Side-chain swaps in a nanobody against an Actinomycetes tail assembly chaperone

Target, the tail assembly chaperone: MIEFKVRPEGGELFEVTATTRDILSWEKVTKGASLKQLMENLHTADLYKVAHFAAKRQQLFTGSLQEFEETCDLEFEIEEEGQDPTPSAR

Starting nanobody, numbered sequentially along the chain: QVQLVESGGGSVQAGGSLRLSCAASGRTDSIYSMAWFRQAPGKERENVAVIGLRSRIIYYAESVKGRFTISRDNAKNTVYLQMNSLKPEDTAVYYCAASEGEGKVQLRPEEYDYWGQGTQVTVSS

Structure prediction before any mutation:
């Protein structure tokens, strides 16, 4: 899954997680999209589209994709399922 | 050509902080993104963070989430890595890298066109 921090212009930062389920939903509505190609290529446009899809689903953003791309800074991290994000030092 | 010079490495105890700097010079208008990589002894070089200079995207590796912050100063053509809550596992040579590749986030070392010589970070228990 992909974790996003979204910084809208003039707004509060919010976090949104695009889960594997959200990515599969994105694939169904985006011609030629696949999780494999997303992870291999990390195209800026794809990342914005995935983040926008998840943010709209969770009612954290209501504007168009173009509006989202033009007004939001995007910070992201990739987590593989079952990976321990905590080094043993905790 | 682009030249990258890292600074700010050193030794610190676990829980401490360091701030790395990477000054870029030369044809810097061609750079799409800059990144920090690190390489510990016996390990492969790994991405730590990426900042898009012509995009609005920042990436962090999971291992540094919430502890490291990448930022830039456009006036000085300098990228920073603020490293907080340092752990012995963060011990490595840290490399600054720059890519002219467009339209994507570059996480793999082979996608980067320019490299600094590295700065050592040592975190003791």
């Amino acid at each position: 899954m992909i974790e996003f921090k979204v910084r809208p212009e003039g707004g509060e930062l919010f976090e949104v997680t695009a889960t594997t389920r959200d990515i599969l939903s994105w694939e169904k509505v985006t011609k030629g999209a696949s999780l494999k190609q997303l992870m291999e290529n990390l195209h800026t446009a794809d990342l914005y589209k995935v983040a926008h899809f998840a943010a709209k689903r969770q009612q954290l953003f209501t504007g168009s994709l173009q509006e989202f791309e033009e007004t939001c800074d995007l910070e992201f991290e990739i987590e593989e399922e079952g990976q321990d994000p905590t080094p043993s030092a905790r | 050509q682009v030249q990258l010079v890292e600074s700010g490495g050193g030794s610190v105890q676990a829980g401490g902080s360091l701030r790395l700097s990477c000054a870029a010079s030369g044809r810097t208008d061609s750079i799409y993104s800059m990144a920090w990589f690190r390489q510990a002894p016996g390990k492969e070089r790994e991405n730590v963070a990426v900042i898009g200079l012509r995009s609005r995207i920042i990436y962090y590796a999971e291992s540094v989430k919430g502890r490291f912050t990448i930022s830039r100063d456009n006036a000085k053509n300098t990228v920073y890595l603020q490293m907080n809550s340092l752990k012995p596992e963060d011990t490595a040579v840290y490399y600054c890298a720059a890519s002219e590749g467009e339209g994507k986030v570059q996480l793999r070392p082979e996608e980067y066109d320019y490299w600094g010589q590295g700065t050592q970070v040592t975190v003791s228990s």

All structures and binding effects described here are predicted by computation, and none has been measured.

1. What do I58V, V105L and R108Q do to the starting nanobody, the first parent sequence? I58 in CDR2 pairs its backbone with target L74 and F76 and rests against E75. In CDR3, V105 bonds to the backbone of target L42 and touches L42 and F76, while R108 has no lasting contact. Result: The mutant underperforms in silico and has no reliable binding pose. The loss cannot be assigned to any one swap.

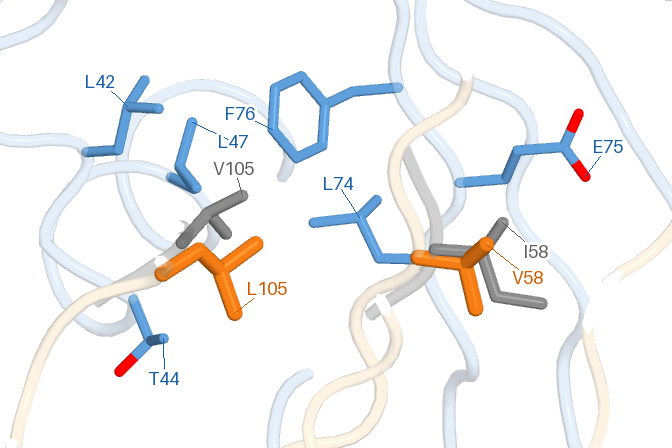
V105L and I58V near target L42, L74, E75 and F76, with old side chains gray, new ones orange and target residues blue. Dashes in these pictures mark polar contacts in a single prediction; only those that persist from model to model count as bonds in the text.

2. What happens with I58P alone, where the nanobody's backbone hydrogen-bonds to the target strand at L74 and F76? Result: The mutant scores far below the parent sequence, and its placement is uncertain. Proline lacks a backbone NH and fits poorly in strands, so it probably disrupts the pairing.

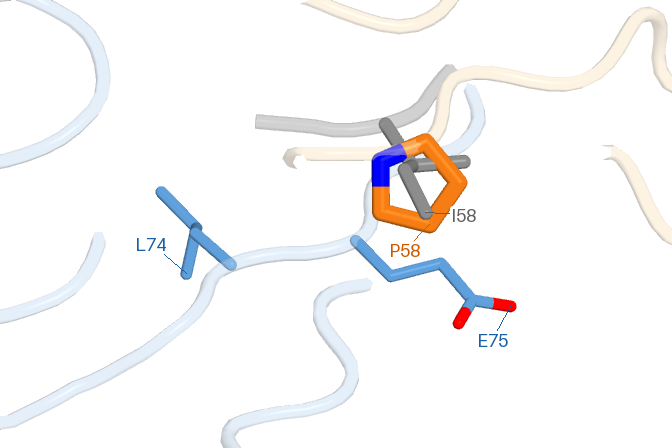
I58P, laid onto the parent's pose, beside target L74 and E75.

3. How does R108Y fare, given that R108 holds no steady contact with the target? Result: This mutant is expected to be a weaker binder, and it settles into no dependable pose. Contacts do not explain this, though arginine may support CDR3 or complement the acidic target from a distance.

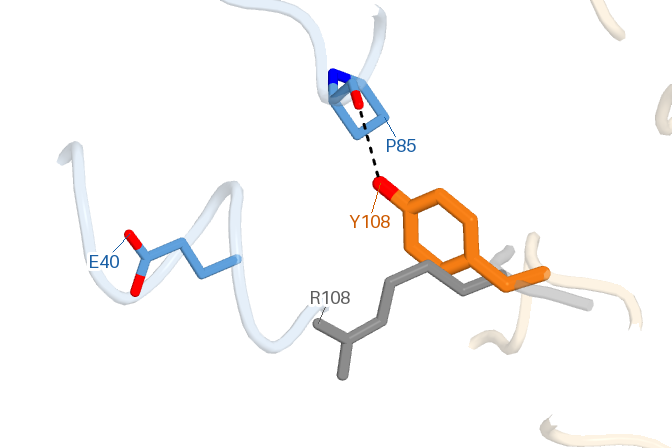
R108Y with target E40 and P85.

4. What about R56G, K104S and L107F together? R56 in CDR2 forms salt bridges with target E9 and D73, bonds to the backbones of E70 and L74, and lies along T71 to D73. In CDR3, K104 touches target N41 and L107 touches L42. Result: The mutant underperforms badly in silico, with no trustworthy pose. Removing two positive side chains facing an acidic protein is a plausible cause, but no swap is isolated.

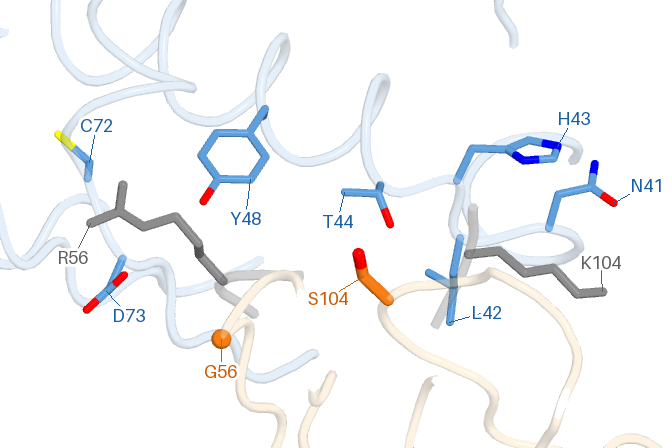
R56G and K104S, laid onto the parent's pose, near target N41, H43, Y48 and D73.

5. What follows from G52I, R56K and E102T? Neither G52 in CDR2 nor E102 in CDR3 has a steady contact, whereas R56 has the salt bridges and hydrogen bonds just described. Result: The modelled interaction gets stronger, and this mutant becomes the parent sequence. K56 loses the salt bridges but keeps the L74 backbone bond and lies against target Y48 and D73. I52 and T102 make no lasting contact. Nanobody K104 gains target H43, while I57 loses target L47. These contacts do not clearly explain the gain, which might come from a stiffer CDR2 or one fewer negative charge.

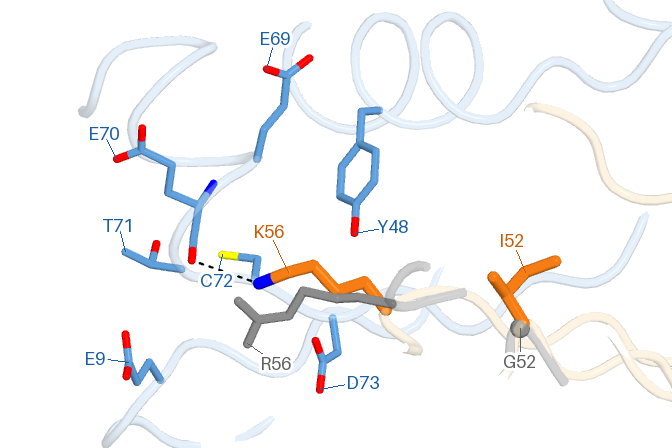
R56K and G52I with target E9, Y48, E70 and D73.

6. What is the effect of K56L, replacing a lysine that touches target Y48 and D73 and pairs with the L74 backbone? Result: The swap is expected to reduce affinity. Leucine retains D73 and L74 but loses Y48, and nanobody G103 gains a backbone hydrogen bond to target H43. A positive charge probably suits the surroundings of D73 even without a salt bridge.

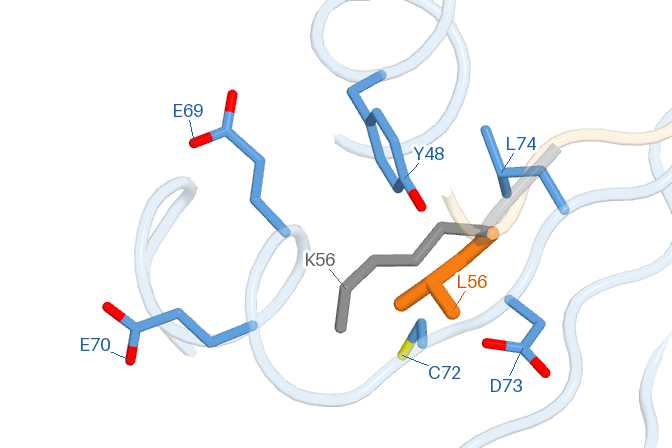
K56L near target Y48, D73 and L74.

7. How does I58N compare with the isoleucine that leans on target E75 and pairs with L74 and F76? Result: The mutant scores below the parent sequence. Asparagine keeps all these contacts, while the backbone of nanobody G103 trades a hydrogen bond to target T44 for one to H43. Asparagine favors strands less than isoleucine does, which may loosen the pairing.

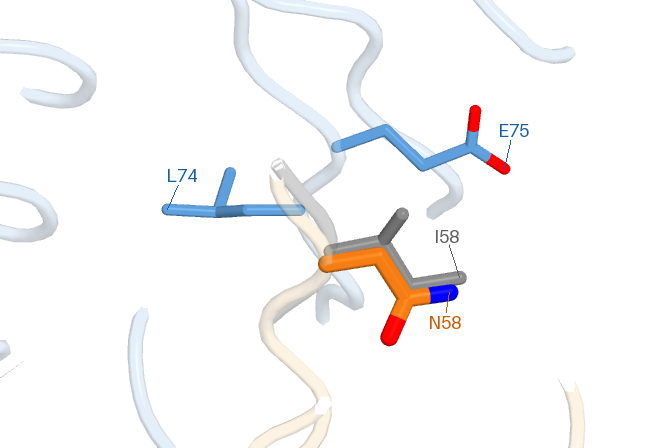
I58N beside target L74 and E75.

8. What does S55R do at a CDR2 position where serine only grazes target D73? Result: It is expected to enhance affinity and joins the parent sequence. R55 lies against target Y48 and hydrogen-bonds to it through its own backbone, and nanobody G103 gains a bond to target H43. The new contacts and extra positive charge may both help.

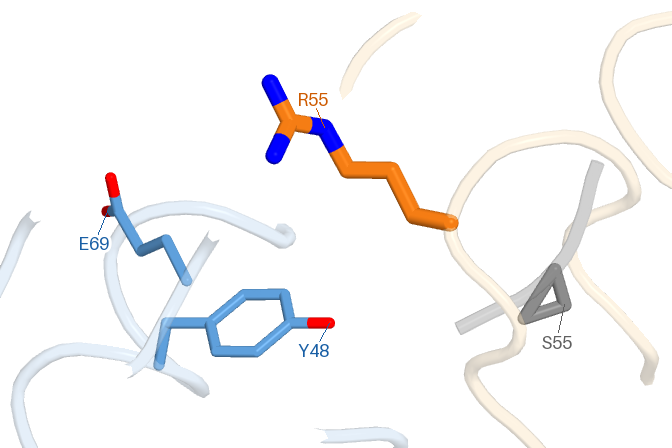
S55R with target Y48 and E69.

9. What happens when K56H, Y59I and K104R are combined? K56 now contacts target D73 and the L74 backbone, Y59 in CDR2 covers target F76, E77 and I78, and K104 touches target H43. Result: The modelled interaction gets much weaker. H56 keeps the lysine's contacts and R104 adds a hydrogen bond to the backbone of target N41, but I59 reaches only F76. Nanobody Y32, I52 and R55 gain packing against target T44. Reduced coverage at 59 and reduced charge at 56 are both plausible causes.

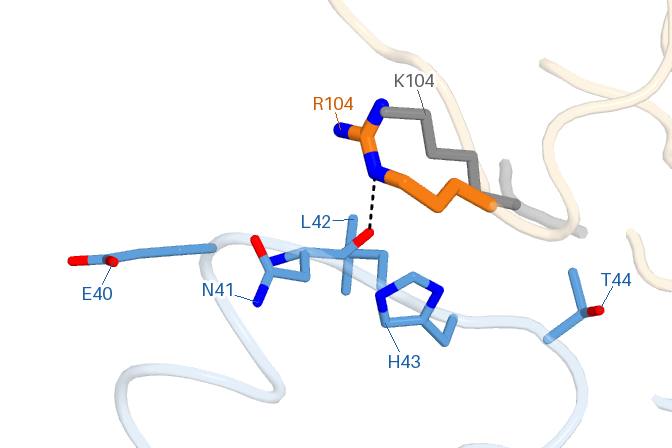
K104R, one of this mutant's swaps, near target N41, L42 and H43.

10. How does K104R behave alone, replacing the lysine against target H43? Result: The mutant outperforms the parent sequence in silico and takes its place. R104 keeps H43, lies against target N41 and hydrogen-bonds to its backbone, probably helped by arginine's reach and multiple donors. This points to K56H, Y59I or both as the source of the previous loss.

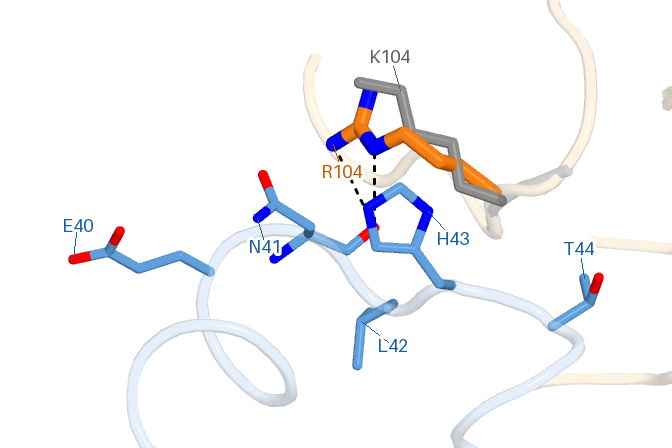
K104R alone with target N41, L42 and H43.

11. What does Y59L do to the site where tyrosine spans target F76, E77 and I78? Result: The mutant is expected to be a much weaker binder. Leucine holds F76 and I78 but loses E77, and a salt bridge between nanobody K65 and target E79 disappears. As with isoleucine, a smaller aliphatic side chain seems unable to cover what the ring does.

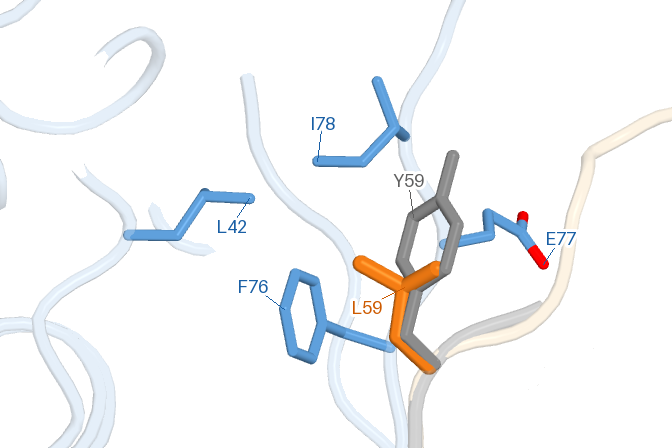
Y59L near target F76, E77 and I78.

12. What comes of R55I, R104H and V105I? The R55 backbone bonds to target Y48, R104 engages target N41 and H43, and V105 pairs with target L42 while touching F76. Result: The mutant scores far below the parent sequence and cannot be placed reliably. It removes both arginines that improved the predictions, a likely cause, although crowding at 105 could contribute.

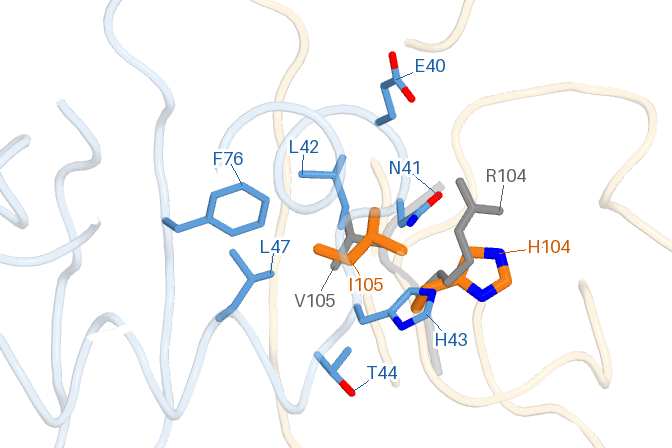
V105I and R104H near target N41, L42, H43 and F76.

13. And I52F, Y59D and R104H together? I52 just brushes target T44, Y59 covers target F76 to I78, and R104 holds target N41 and H43. Result: A large drop in affinity is expected, and no clear pose emerges. Aspartate removes the ring and would put a negative charge near target E77, but the other swaps may share responsibility.

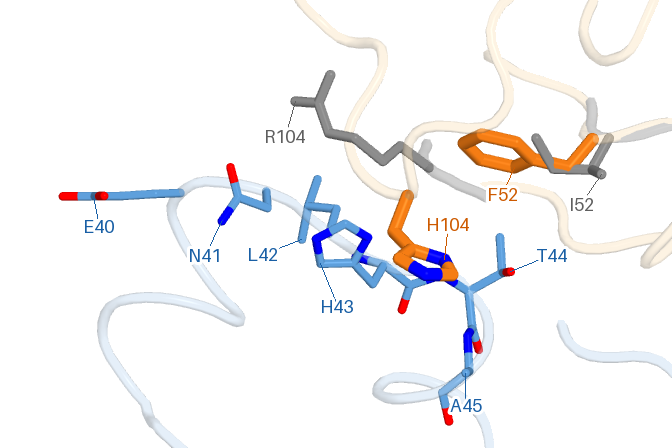
R104H and I52F, laid onto the parent's pose, near target N41, H43 and T44.

14. What does K56R, a return to the starting residue, do where lysine contacts target D73 and the L74 backbone? Result: The mutant scores about level with the parent sequence, which keeps K56. Arginine makes the same contacts and does not recover its original salt bridges. Either long, positive side chain appears to serve here.

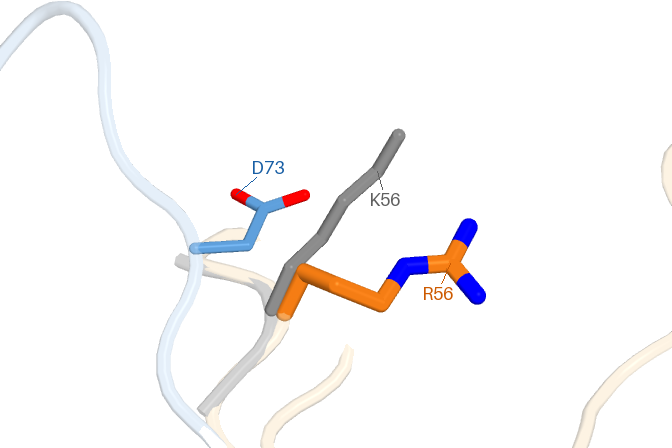
K56R beside target D73.

15. How does I58W fare in place of the isoleucine that touches target E75 and pairs with L74 and F76? Result: The modelled interaction gets far weaker. Tryptophan keeps the backbone bonds and spreads over target D73, L74 and E75, yet nanobody K65 loses its salt bridge to target E79. The bulky ring may shift the paired strands, offsetting its extra contact.

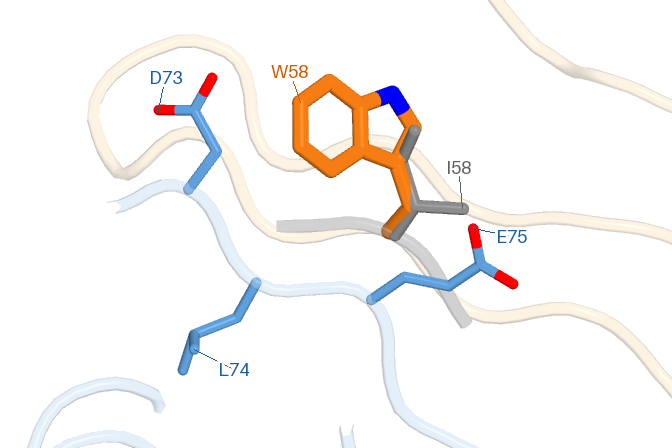
I58W with target D73, L74 and E75.

16. What does R104V do where arginine bonds to the backbone of target N41 and lies against N41 and H43? Result: The mutant underperforms in silico, so R104 stays. Valine only skims target N41 to T44, probably because it is short, and its side chain cannot hydrogen-bond.

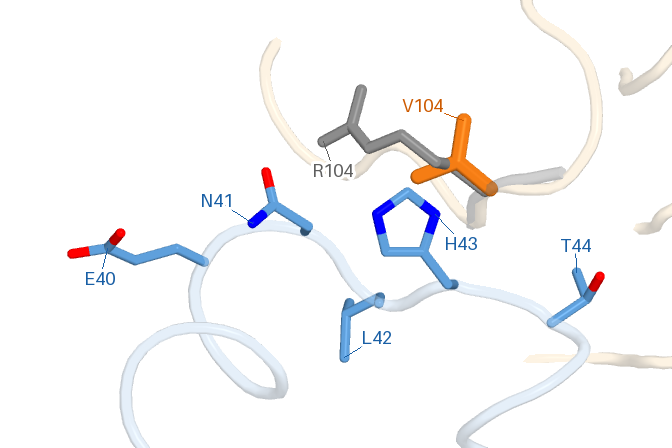
R104V near target N41, L42, H43 and T44.

The best design overall is mutant 10, carrying G52I, S55R, R56K, E102T and K104R. It has a confidently modelled interface and is expected to be a much stronger binder than the starting nanobody.

Its sequence: QVQLVESGGGSVQAGGSLRLSCAASGRTDSIYSMAWFRQAPGKERENVAVIILRRKIIYYAESVKGRFTISRDNAKNTVYLQMNSLKPEDTAVYYCAASEGTGRVQLRPEEYDYWGQGTQVTVSS

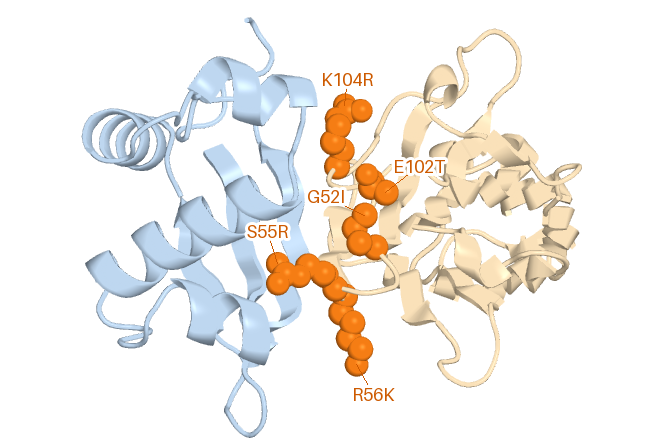
The whole final complex, with the target pale blue, the nanobody pale orange and side chains that differ from the start as orange spheres.

What does this target want from a binder? The predictions favor backbone pairing between nanobody positions 56, 58 and 60 and the target strand at L74 and F76. Along this stretch they prefer arginine at 55, lysine or arginine at 56, a medium-sized, strand-friendly isoleucine at 58, and tyrosine's broad ring at 59. Nanobody I57 contacts target T44, Y48 and F76, and framework K65 forms salt bridges with target E3, E77 and E79, though neither position was varied.

At the target's N41 to T44 segment, the predictions favor arginine at nanobody position 104, flanked by backbone bonds from G103 and V105. Nanobody V105 and L107 cover target L42, and Y32 in CDR1 hydrogen-bonds to T44.

The modelled results argue against proline, asparagine or tryptophan at 58, smaller side chains at 59, and giving up positive charge at 56 or 104. They also favor keeping R108, although it makes no steady contact.